# Stepwise replacements in a minibinder against an MGMT family protein

The target is an MGMT family protein from Chloroflexota.

Target sequence: MSSGFFERVYRLVSQVPAGRVTSYGAIAREAGGGAAAARSVGWALRALPIDRAERVPWWRVVSAKGEIRFAPNSPEAEAQRARLEAEGIRFETTGRIDLARFGWP

Starting binder: QKRKKLSAEERDEARDVAAFFLKKLGGSEESFYASLAKLFPGFDSAEEAFAYLLKELDEDDDDDDDEYYYRRLSAIIKALANA

All structures and effects on binding here are computed, not measured by experiment.

## Step 1: D12N, E13D and Y70F

If D12N, E13D and Y70F are applied to the starting binder, our first baseline, predicted binding drops sharply. In the baseline's helix 1, Asp12 forms a salt bridge with target Arg8, while Glu13 hydrogen-bonds to target Ser40 and the Gly34 backbone. The variant has no reliable placement on the target, so we can only infer that lost charge or shorter reach matters.

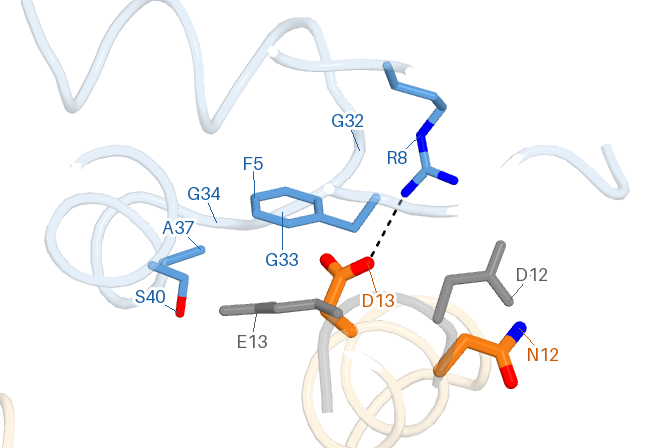
E13D and D12N near target Phe5, Arg8, Gly34 and Ser40, with old side chains gray, new ones orange and target residues blue. Each close-up shows one of several predicted models, with close polar atoms joined by dashes; the discussion ignores those that don't recur across predictions.

## Step 2: S7Q, E9T and Y69G

A quick pass on S7Q, E9T and Y69G predicts weaker binding. Binder Gln7 makes no lasting contact, and Thr9 gives up target Arg8 while hydrogen-bonding to the Gly32 backbone. In helix 4, Gly69 removes a ring that lay against target Arg39 and Trp43, plausibly leaving a gap.

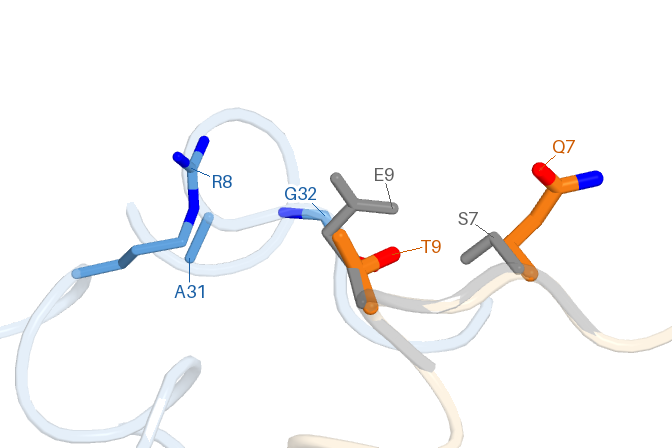
E9T and S7Q beside target Arg8, Ala31 and Gly32.

## Step 3: F20Y, F21L and D58T

Should F20Y, F21L and D58T be adopted, the target is expected to be held more weakly. In binder helix 1, Tyr20 keeps the old ring's contacts with target Phe6, Trp43 and Ala47 but loses Arg46, and Leu21 still meets Trp43. In helix 3, neutral Thr58 cannot maintain the salt bridge to target Arg39, a likely cost.

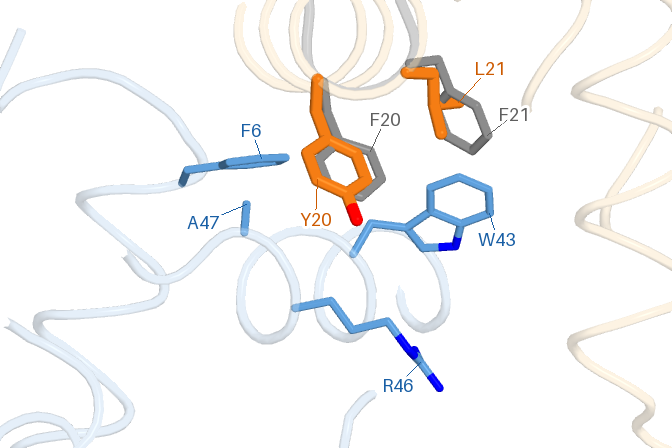
F20Y and F21L with target Phe6, Trp43, Arg46 and Ala47.

## Step 4: S7D and F20A

Under S7D and F20A, the modelled interface becomes far weaker, with no dependable binding position. Binder Ser7 only grazes the target in the baseline, whereas Phe20 covers a largely hydrophobic patch. Removing that ring is the likelier cause.

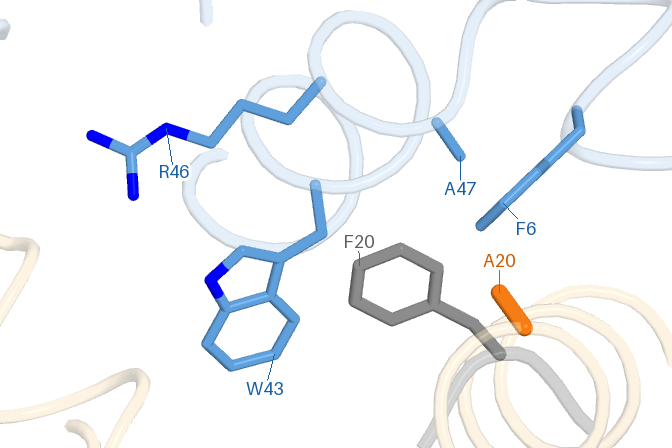
F20A facing target Phe6, Trp43, Arg46 and Ala47.

## Step 5: L54I and D66A

If L54I and D66A are applied, predicted binding goes down. Binder position 54 only brushes target Ala36 with either side chain. Asp66, in helix 4, pairs with target Arg39 and Arg69, and alanine forfeits those salt bridges, which probably explains the decline.

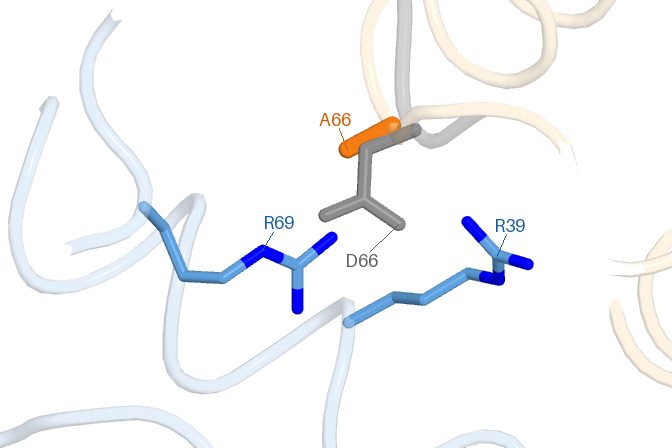
D66A beside target Arg39 and Arg69.

## Step 6: E9Y, Y69D and L73Y

On a quick pass, E9Y, Y69D and L73Y seem to hurt predicted binding. Binder Tyr9 loses a backbone hydrogen bond to target Arg8, while Tyr73 touches Arg39 as well as Trp43. Binder Asp69 abandons Trp43 and pairs with Arg39, but Asp66 loses its own bridge to that arginine. The added acid may simply displace an existing partner.

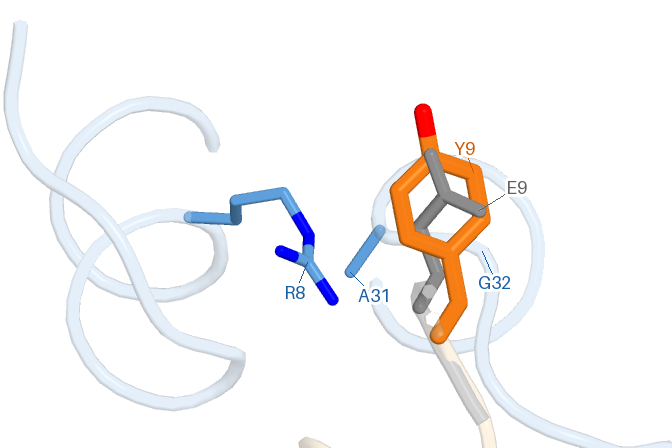
E9Y near target Arg8, Ala31 and Gly32.

## Step 7: E13L and D16W

Should E13L and D16W be adopted, the predicted hold on the target is far weaker, and the model cannot place the binder with confidence. Baseline Asp16 hydrogen-bonds to the backbone of target Phe5 and Phe6, where an acid suits the exposed amides near a helix's start. Neither leucine nor tryptophan can accept side-chain hydrogen bonds as the old residues do.

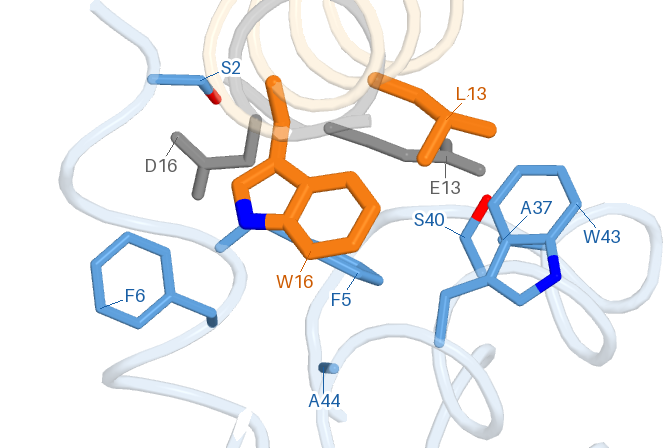
E13L and D16W near target Phe5, Phe6, Ser40 and Trp43.

## Step 8: D12E and F20Y

Under D12E and F20Y, the computed interface is about as strong as before, and the baseline stays. Binder Glu12 keeps the bridge to target Arg8 but leaves Phe5, and Tyr20 again covers Phe6, Trp43 and Ala47. Preserving charge and aromatic character appears tolerable, which points toward the other replacements in step 3.

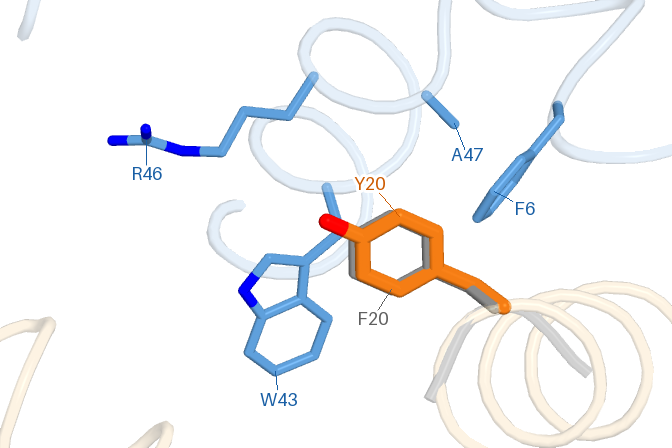
F20Y against target Phe6, Trp43, Arg46 and Ala47.

## Step 9: D12N, F20M and D61K

If D12N, F20M and D61K are applied, modelled binding falls. Binder Asn12 loses the bridge to target Arg8, and Met20 reaches the hydrophobic patch but not Arg46. In the binder's loop, Lys61 loses the bridge to target Arg39 and may be repelled by it. These costs cannot be separated.

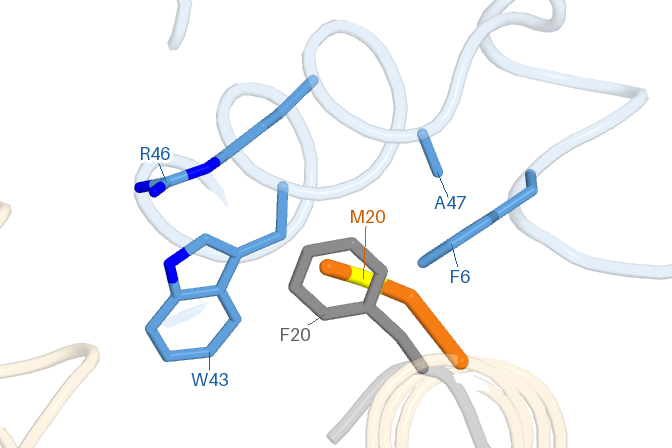
F20M with target Phe6, Trp43, Arg46 and Ala47.

## Step 10: E10S, F20Y and F21W

A quick pass on E10S, F20Y and F21W suggests a loss of predicted binding. Binder Ser10 no longer reaches target Gly33 and Gly34, Tyr20 behaves as before, and Trp21 still meets only Trp43. Binder Asp12 and Val17 also lose contacts, so helix 1 may sit less snugly.

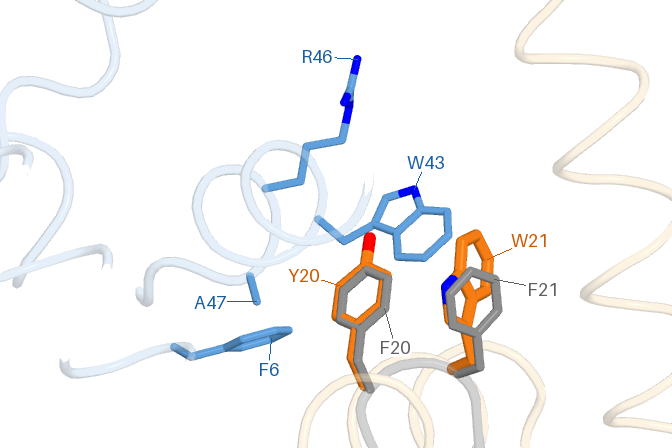
F20Y and F21W near target Phe6, Trp43, Arg46 and Ala47.

## Step 11: D16E, D61N and Y69E

Should D16E, D61N and Y69E be adopted, the target is predicted to be held much more weakly. Binder Glu16 keeps the hydrogen bonds to the target backbone, although neighboring Glu13 loses its bond to Gly34. Binder Asn61 lets go of target Arg39, and Glu69 leaves Trp43. A longer acid may shift helix 1, and losing the ring at 69 again accompanies a decline.

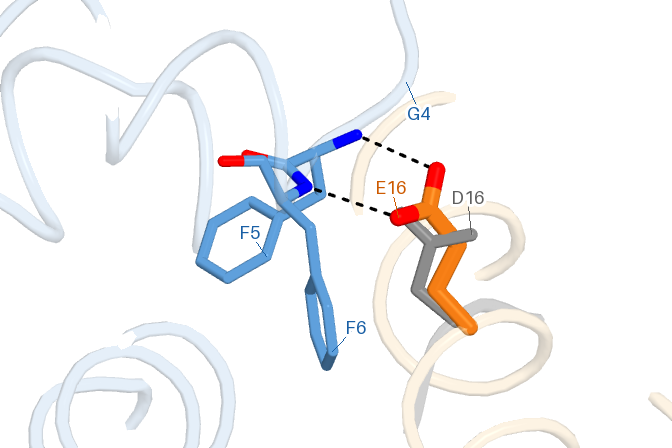
D16E beside target Gly4, Phe5 and Phe6.

## Step 12: K24R and D61I

Under K24R and D61I, the predicted interface becomes stronger, and this variant is the new baseline. The salt bridge from binder position 61 disappears, but the backbones of Ile61 and Asp62 now hydrogen-bond to target Arg39. That bridge is evidently dispensable here, perhaps because carbonyl oxygens also suit arginine. Binder Arg24, in helix 1, approaches the like-charged target Arg46, which does not explain a gain.

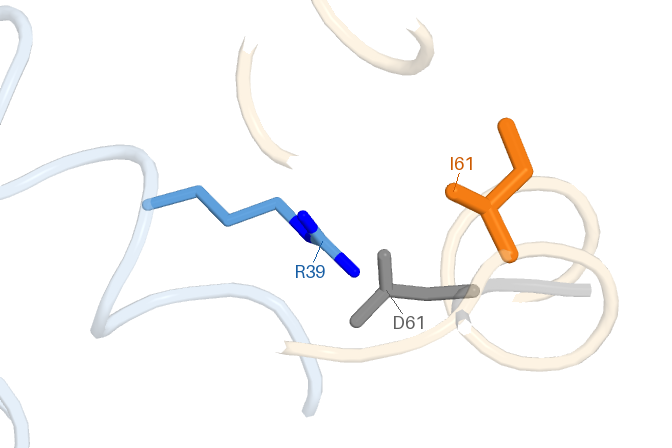
D61I beside target Arg39.

## Step 13: E13Q and Y69F

If E13Q and Y69F are applied, predicted binding goes up, and both carry forward. Binder Gln13 keeps the bonds to target Ser40 and Gly34 and adds the Ala35 backbone. Its amide can both donate and accept hydrogen bonds, which may suit this glycine-rich loop. Binder Phe69 retains target Arg39 and Trp43 and also touches Ala36. Either replacement could be responsible.

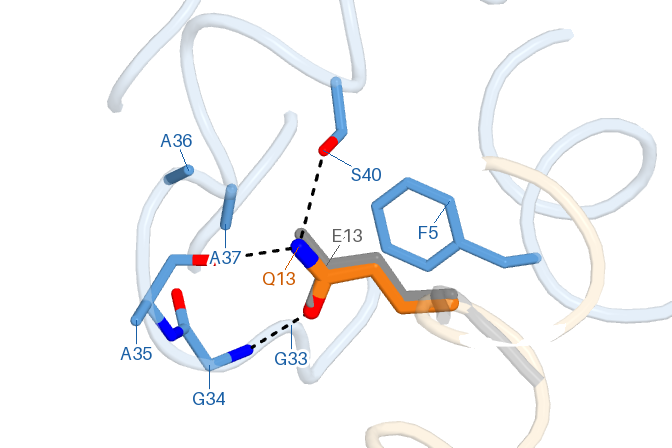
E13Q with target Phe5, Ser40 and the stretch from Gly33 to Ala37.

## Step 14: K55E, D58E and Y70E

On a quick pass, K55E, D58E and Y70E seem to help predicted binding, and all join the baseline. In binder helix 3, Glu55 still touches target Ala35, and Glu58 keeps the bonds to Arg39 and the Ala36 backbone. In helix 4, Glu70 trades ring contacts with target Trp43 and Arg46 for a salt bridge to Arg46. The added negative charge plausibly complements this arginine-rich face.

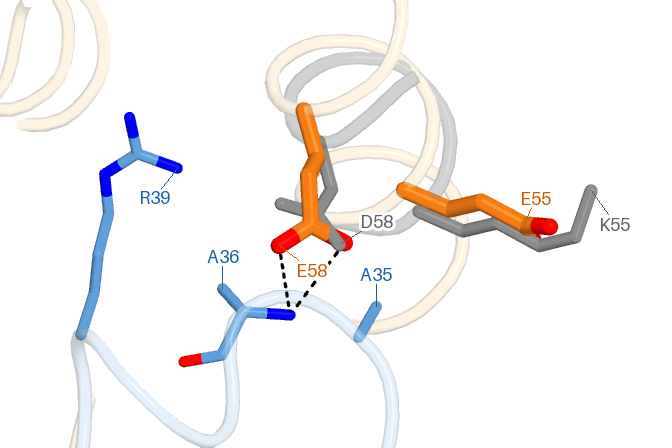
D58E and K55E near target Ala35, Ala36 and Arg39.

## Step 15: D16W and F69D

Should D16W and F69D be adopted, the modelled hold on the target is far weaker, with no trustworthy arrangement of the complex. Binder Trp16 cannot cap the target's helix as aspartate does, and Asp69 removes the ring lying against target Ala36, Arg39 and Trp43. Both losses probably matter, though neither is isolated.

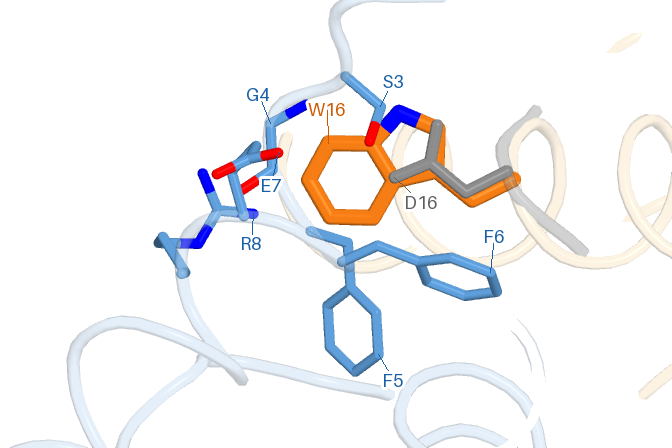
D16W, laid onto the baseline's pose, near target Ser3 through Arg8.

## Step 16: F20N, A51K and D65L

Under F20N, A51K and D65L, the predicted interface becomes much weaker, and the binder's placement is uncertain. Binder Ala51 and Asp65 only skim the target in the baseline. Small, polar Asn20 is the main suspect, since it poorly matches the hydrophobic patch.

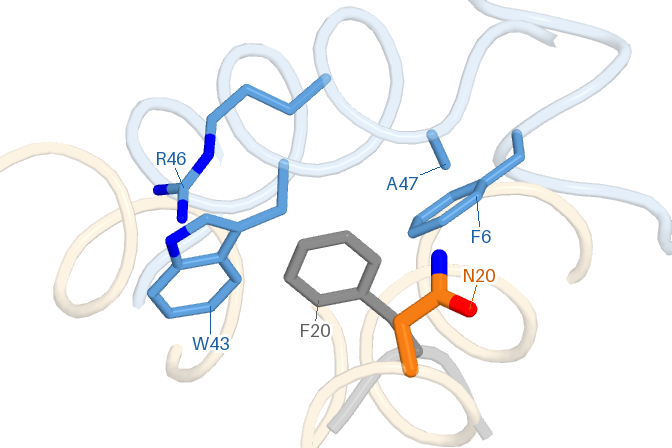
F20N, laid onto the baseline's pose, facing target Phe6, Trp43, Arg46 and Ala47.

## The resulting design

The best design comes from step 14 and carries E13Q, K24R, K55E, D58E, D61I, Y69F and Y70E. It is predicted to bind far better than the start, with a confidently modelled interface.

Final binder: QKRKKLSAEERDQARDVAAFFLKRLGGSEESFYASLAKLFPGFDSAEEAFAYLLEELEEDIDDDDDEYFERRLSAIIKALANA

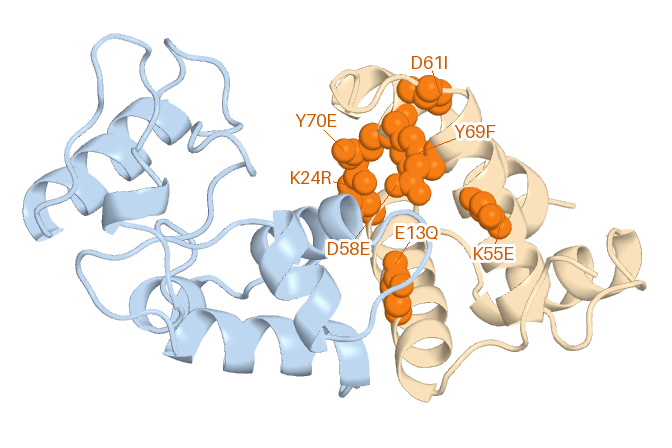
The whole final complex, with the target pale blue, the binder pale orange and side chains that differ from the start as orange spheres.

## What this target wants

The predictions favor hydrophobic cover around target Trp43, with aromatic rings at binder positions 20 and 69, supported by Val17, Phe21 and Leu73. They also favor Asp16 at the backbone of target Phe5 and Phe6, and a long polar side chain at binder position 13 for target Ser40 and the neighboring loop.

Acids are favored opposite the target's arginines: binder 58 and 66 for Arg39, 66 also for Arg69, and 70 for Arg46. Binder position 61 needs no acid when the loop's backbone engages Arg39.

The predictions argue against alanine or asparagine at binder position 20, tryptophan at 16, glycine or an acid at 69, and loss of charge at 12, 58 or 66. Because every step combines replacements, each of these preferences is an inference.